The site on this target, a STAS domain-containing protein from Nocardia, poses a mixed chemical problem. An exposed strand edge offers backbone hydrogen bonds, while the neighboring helix presents nonpolar groups among charged ones. A binder has to cover the greasy surface without stranding polar atoms away from water.

Target sequence: MNEPRSAILRVERRSQGSAVIVVVDGEVDLASAPLLKTGLAQARQEDPDVLVVDLTAVGFFGSAGLSLLAEASELDQRNSLRVVATGGPLRAIQLAAMDQILQVFVTVEAALGFSE

The starting design, an 80-residue minibinder: MLSKKEKAKEVLKEYSGDPKIVKNIDFDKAVEIVRSIKEKIGKPLKVSVSENRILLEDEEFVLILLEVEEGRWDLSLKDR

All structures here are models of the target–binder complex, and every binding outcome is a prediction drawn from them.

Initially, the binder's second strand pairs with the target backbone at Phe61 and Ser63, while its second helix and later strands gather around the target's Arg91 and Leu95. Each round makes substitutions in the current lead, the best binder so far.

## Round 1: S50L+I54V

S50L+I54V ranks worse than the starting design. The binder's Ser50 only grazes target Phe60, while its Ile54 rests against target Arg91 and Leu95. Valine may cover that helix less well, but the variant has no reliable modeled placement, and neither substitution is isolated.

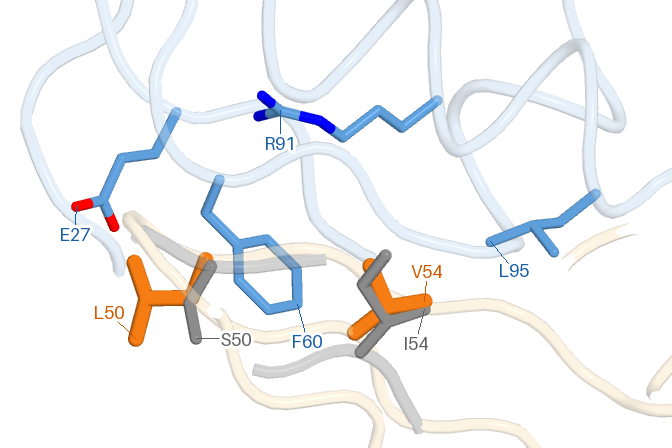
S50L and I54V near target Glu27, Phe60, Arg91 and Leu95, with old side chains gray, new ones orange and target residues blue. These views use one predicted model apiece and draw its polar contacts as dashes; the text counts only contacts that most of the models share.

## Round 2: K38Y+V47R+L65Y+W73Q

This combination underperforms badly in silico, and its position on the target is uncertain. In the lead, binder Val47 sits against target Leu66 and Ala92, a nonpolar spot that probably suits a long, charged arginine poorly. Binder Leu65 and Trp73, which meet the target helix, also change, so the cause stays open.

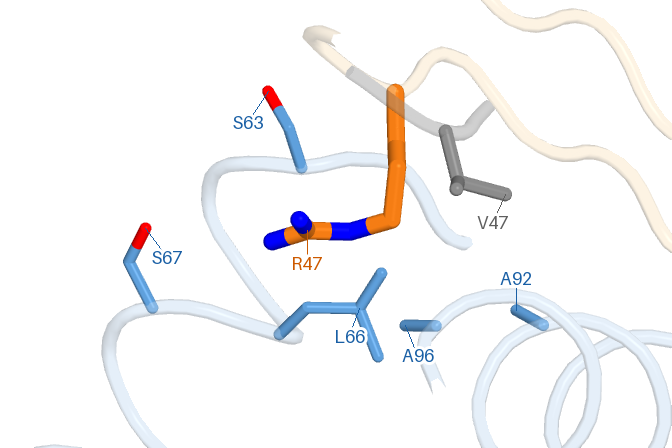
V47R, laid onto the earlier design's pose, near target Ser63, Leu66 and Ala92.

## Round 3: F27L+V49Y+I54V+W73Y

F27L+V49Y+I54V+W73Y is predicted to diminish binding, with no dependable pose. Three of the substitutions shrink binder side chains that touch target Arg91. The other puts a large ring where binder Val49 faces target Gly88 and Ala92, so lost coverage and crowding are both plausible.

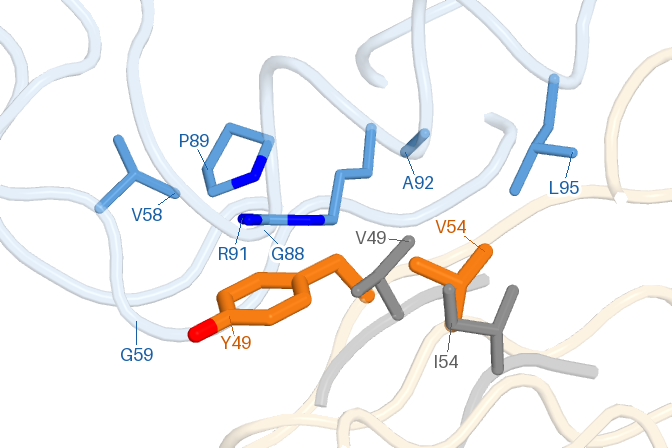
V49Y and I54V near target Gly88, Arg91, Ala92 and Leu95.

## Round 4: S48A+S50R

S48A+S50R outperforms the starting design in silico and becomes the current lead. Binder Ala48 keeps serine's contact with target Phe60. Binder Arg50 now lies against that ring too, and forms a salt bridge with target Glu27. Arginine suits such a spot, having a hydrocarbon stem and a charged tip. Nearby, binder Val47 gains a hydrogen bond to target Ser63, while binder Lys46 loses its packing there.

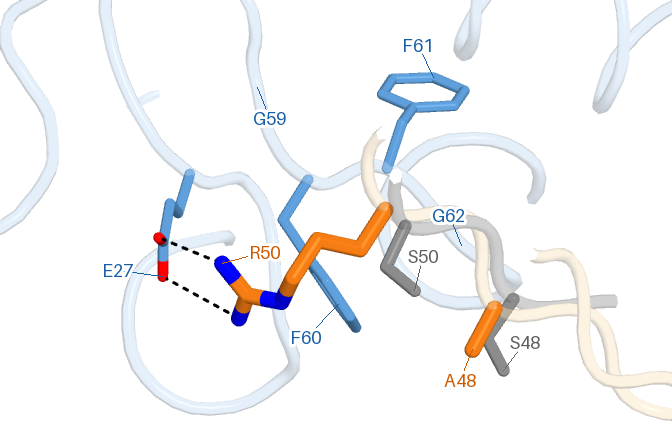
S48A and S50R near target Glu27, Phe60 and Phe61.

## Round 5: F27V+I54V+L56V+L65V

With these four valines, the design ranks far worse. All four original binder side chains touch target Leu95, and shortening them together probably leaves it poorly enclosed. The model cannot settle on a placement to confirm this.

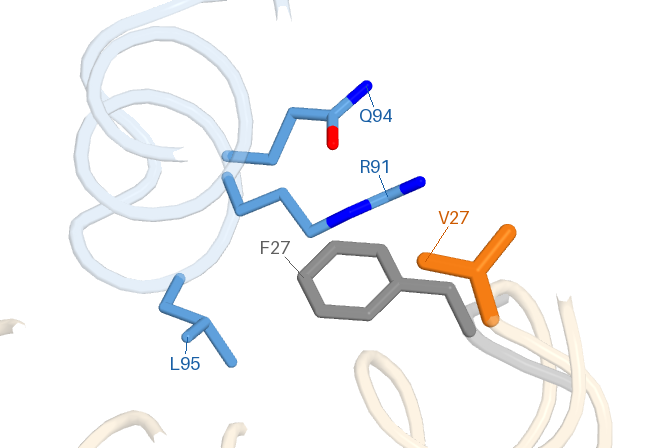
F27V, laid onto the earlier design's pose, near target Arg91, Gln94 and Leu95.

## Round 6: L56F

L56F alone is predicted to diminish binding sharply. Leu56, on the binder's third strand, contacts target Leu95. Phenylalanine is also hydrophobic, so the likely trouble is fitting a bigger, rigid ring, although no trustworthy pose shows it.

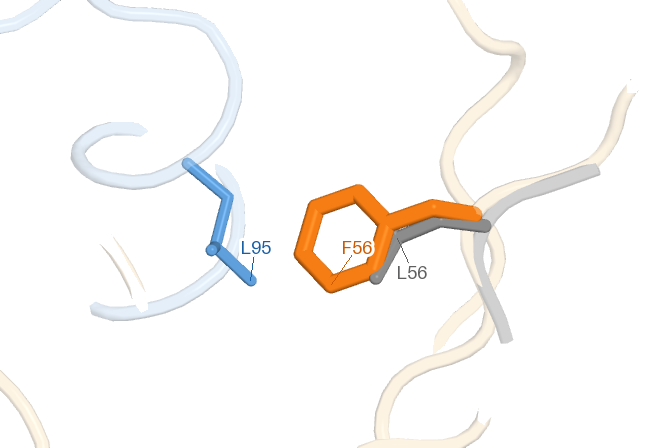
L56F, laid onto the earlier design's pose, near target Leu95.

## Round 7: F27D+R50L

This pair ranks far below the current lead and cannot be placed with confidence. Aspartate removes the binder ring covering target Arg91, Gln94 and Leu95, and leucine cannot keep the salt bridge to target Glu27. Either loss could matter.

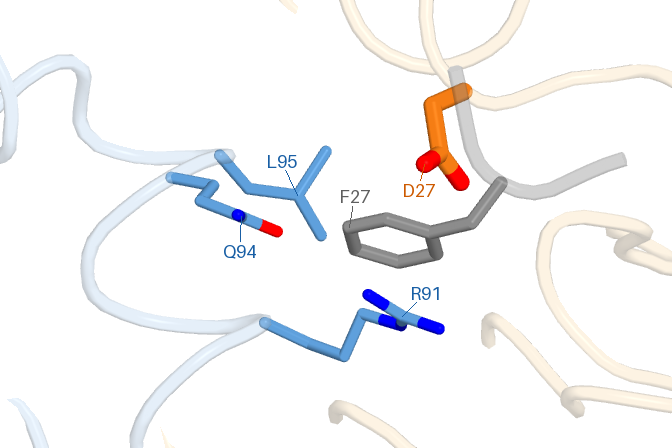
F27D near target Arg91, Gln94 and Leu95.

## Round 8: R50T

R50T underperforms in silico. The short, neutral threonine loses the salt bridge to target Glu27 and scarcely reaches target Phe60; binder Lys38 also loses a hydrogen bond to the backbone of target Leu95. This single substitution suggests that arginine contributes to the gain in round 4.

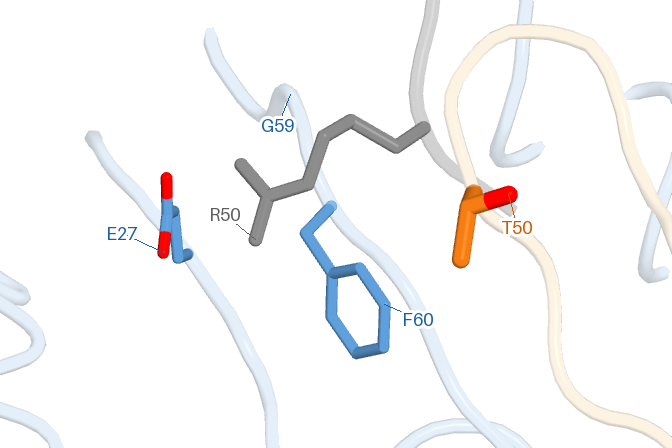
R50T near target Glu27 and Phe60.

## Round 9: R35Y

R35Y ranks worse. In the current lead, Arg35 on the binder's second helix only brushes target Ala97 and Gln100. Tyrosine hydrogen-bonds to the backbone of target Gln94 and lies against Leu95 and Ala97, so the contacts do not explain the decline. Losing positive charge near target Asp99, Arg35's partner in the starting design, is one possibility.

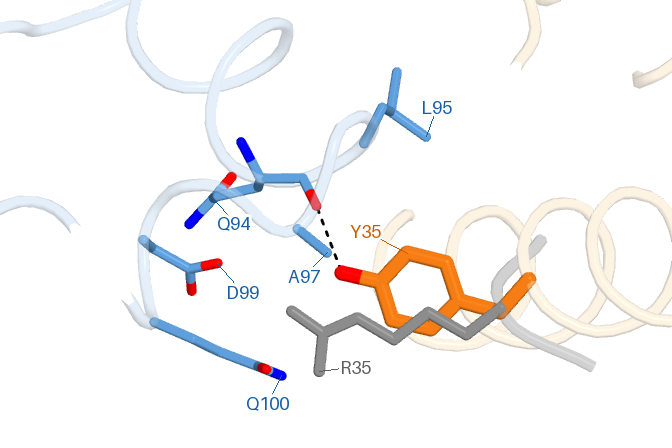
R35Y near target Gln94, Leu95, Ala97 and Asp99.

## Round 10: I54E

A large drop in binding is predicted for I54E, which has no reliable placement. Binder Ile54 touches target Arg91 and Leu95. Glutamate might seem a natural partner for the arginine, but burying its charge beside the leucine probably costs more than pairing could repay.

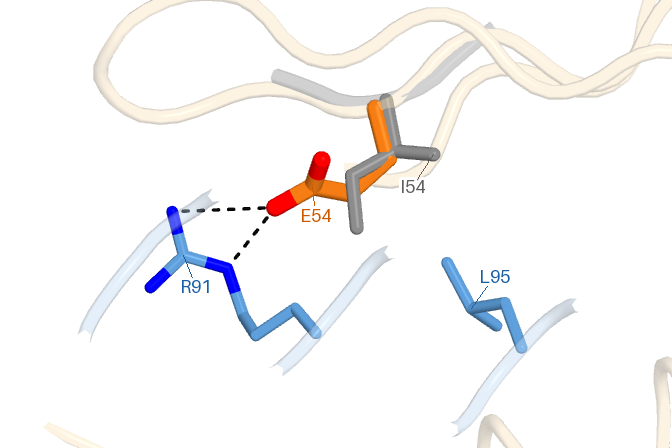
I54E near target Arg91 and Leu95.

## Round 11: F27E+V49Q+R50L+L65D

This set underperforms severely in silico, leaving the pose unresolved. It puts polar or charged groups at three nonpolar binder positions facing the target helix and removes the partner of target Glu27. The individual costs cannot be separated.

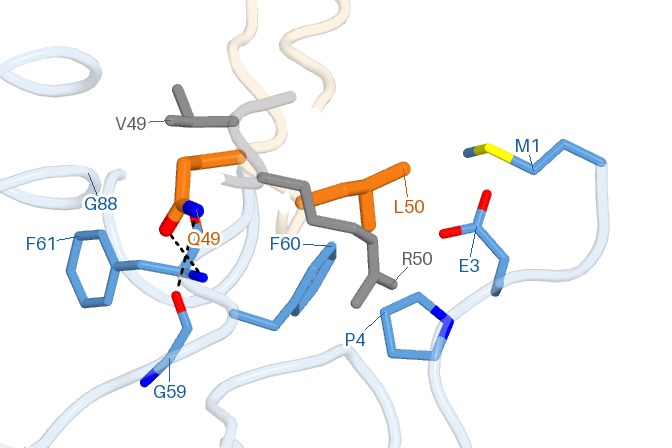
V49Q and R50L near target Gly59, Phe60, Phe61 and Gly88.

## Round 12: N24D+V31L+V47S+V49S

N24D+V31L+V47S+V49S ranks about level with the current lead, which stays. Both binder serines preserve the strand pairing and trade some packing for hydrogen bonds, Ser47 to the backbone of target Ala92 and Ser49 to that of Gly88. Binder Leu31 reaches target Gln94 and Leu95 better than valine does, while position 24 stays clear of the target. Gains and losses may cancel.

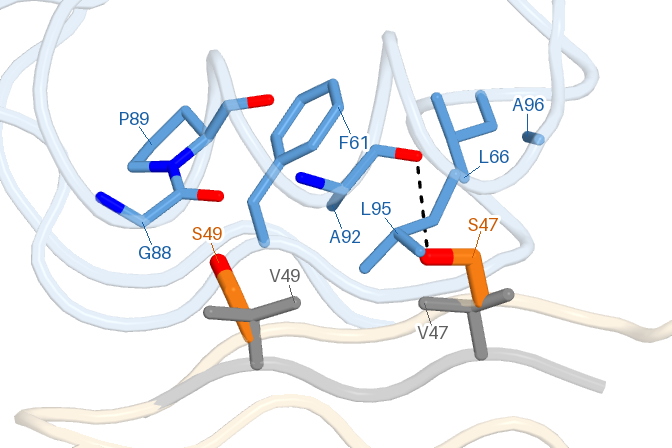
V47S and V49S near target Phe61, Leu66, Gly88 and Ala92.

## Round 13: V49A

V49A is predicted to boost binding greatly and becomes the current lead. Like valine, binder Ala49 pairs with the backbone of target Phe61 and touches Gly88 and Ala92. Elsewhere, binder Val31 gains packing against target Gln94. Such similar contacts hardly explain so large a gain, but a lone methyl group may let the binder seat more comfortably against the helix.

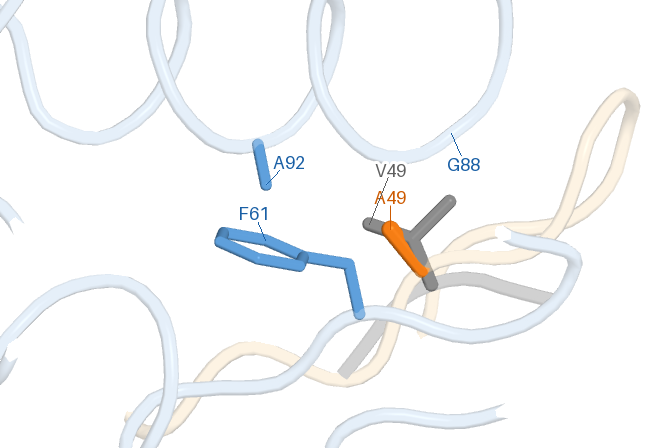
V49A near target Phe61, Gly88 and Ala92.

## Round 14: V34I+V47E+E51D+L65Y

This variant ranks far worse. Binder Glu47 keeps the strand pairing and hydrogen-bonds to the backbone of target Ala96, but loses packing on Ala92 and brings charge beside Leu66. Binder Ile34 and Tyr65 barely reach target Leu95, Asp51 only skims target Gly59, and Val31 slips off target Gln94. Larger side chains need not pack better.

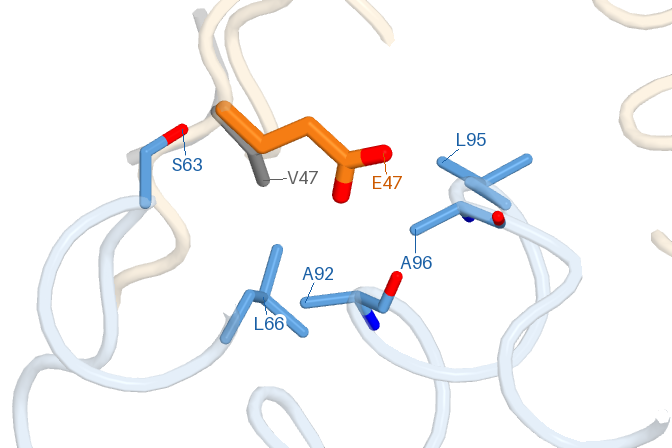
V47E near target Ser63, Leu66, Ala92 and Ala96.

## Round 15: D18K+V31L+V47S+W73Y

D18K+V31L+V47S+W73Y underperforms the current lead by a wide margin in silico. Binder Ser47 again bonds to the backbone of target Ala92, but now loses the pairing with Ser63. Binder Tyr73 only grazes target Arg91, and binder Leu65 leaves target Leu95, although Leu31 reaches it. Lys18 makes no lasting contact. V31L and V47S also appear in the neutral round 12, so the other substitutions or the Ala49 background probably matter.

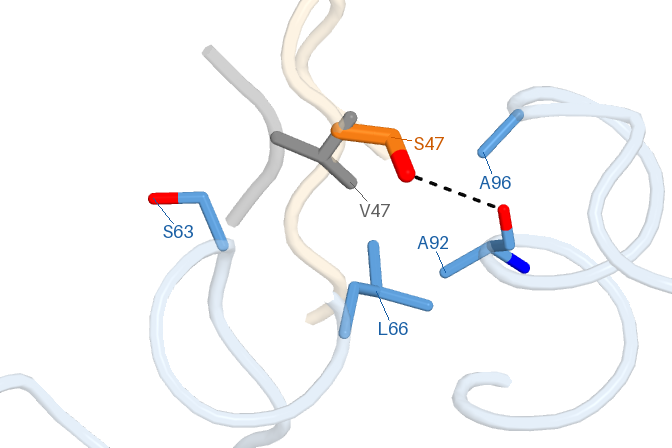
V47S near target Ser63, Leu66 and Ala92.

## Round 16: D26P+K38T+K46F+L65V

This combination outperforms the current lead in silico and replaces it. Binder Phe46 lies against target Ser63, which lysine hardly touches. Binder Thr38 and Val65 give up their predecessors' contacts with target Leu95, and Pro26 remains off the interface. Meanwhile, binder Arg35 forms a salt bridge with target Asp99, touches Ala97 and hydrogen-bonds to the Gln94 backbone. No single substitution can take the credit.

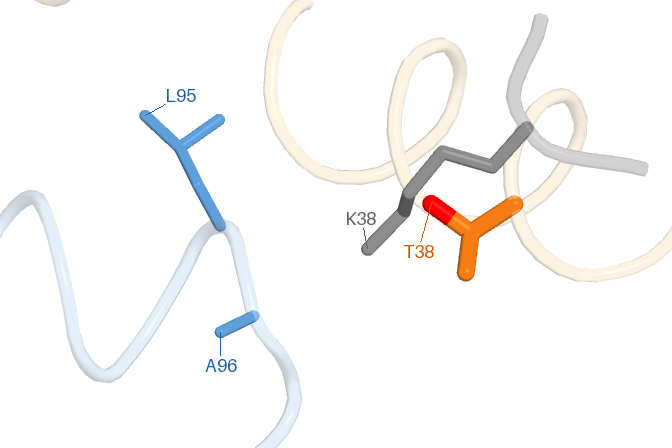
K38T near target Leu95 and Ala96.

## Round 17: N24D+P26D+A48V+R50W

N24D+P26D+A48V+R50W ranks worse. Binder Val48 and Trp50 both keep contact with target Phe60, but the salt bridge to target Glu27 disappears. Neither new aspartate engages the target steadily. The result fits round 8, suggesting that packing does not replace the charge pair, though the other substitutions may contribute.

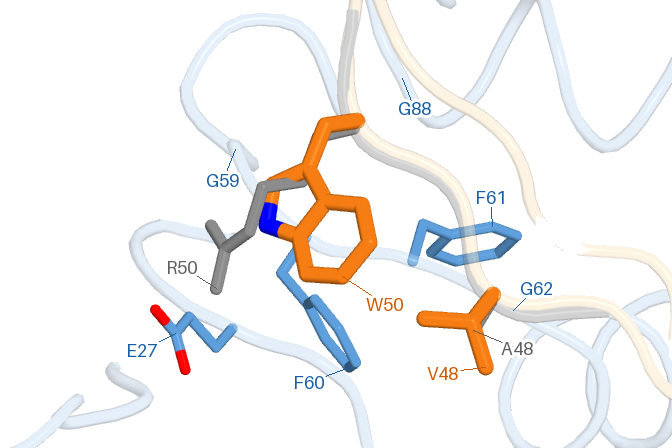
A48V and R50W near target Glu27, Phe60 and Phe61.

## What the predictions favor

The best design comes from round 16 and carries D26P+K38T+K46F+S48A+V49A+S50R+L65V. It ranks far better than the start, with a confidently modeled interface.

Its sequence: MLSKKEKAKEVLKEYSGDPKIVKNIPFDKAVEIVRSITEKIGKPLFVAARENRILLEDEEFVLIVLEVEEGRWDLSLKDR

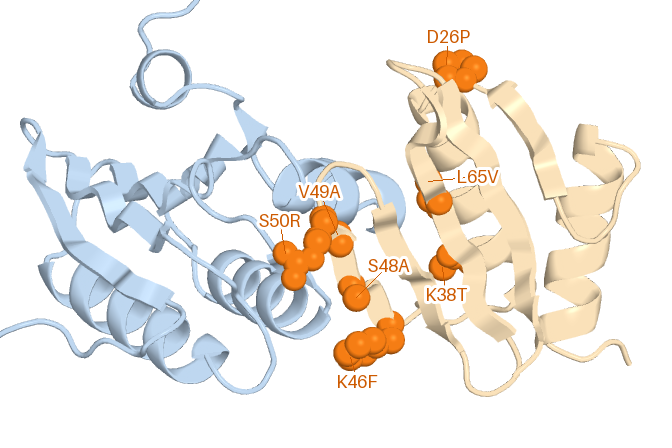
The whole final complex, with the target pale blue, the binder pale orange and side chains that differ from the start as orange spheres.

The predictions favor a binder strand paired to target Phe61 and Ser63 through positions 49 and 47. Alanine is preferred at 49, facing target Gly88 and Ala92, while valine at 47 covers target Leu66 and Ala92. Binder Phe46 and Ala48 also touch the target, but neither is tested alone.

Around target Arg91 and Leu95, the models favor closely fitted hydrophobic side chains: binder Phe27, Val31, Val34, Ile54, Leu56 and Trp73. Contact from position 65 appears dispensable. At the edges, they favor arginine at binder positions 50 and 35, opposite target Glu27 and Asp99.

The clearest things to avoid are glutamate at binder position 54, phenylalanine at 56 and the loss of either arginine. Combined substitutions also caution against charge at 27 or 47, bulk at 49, and shrinking several side chains around target Leu95 at once.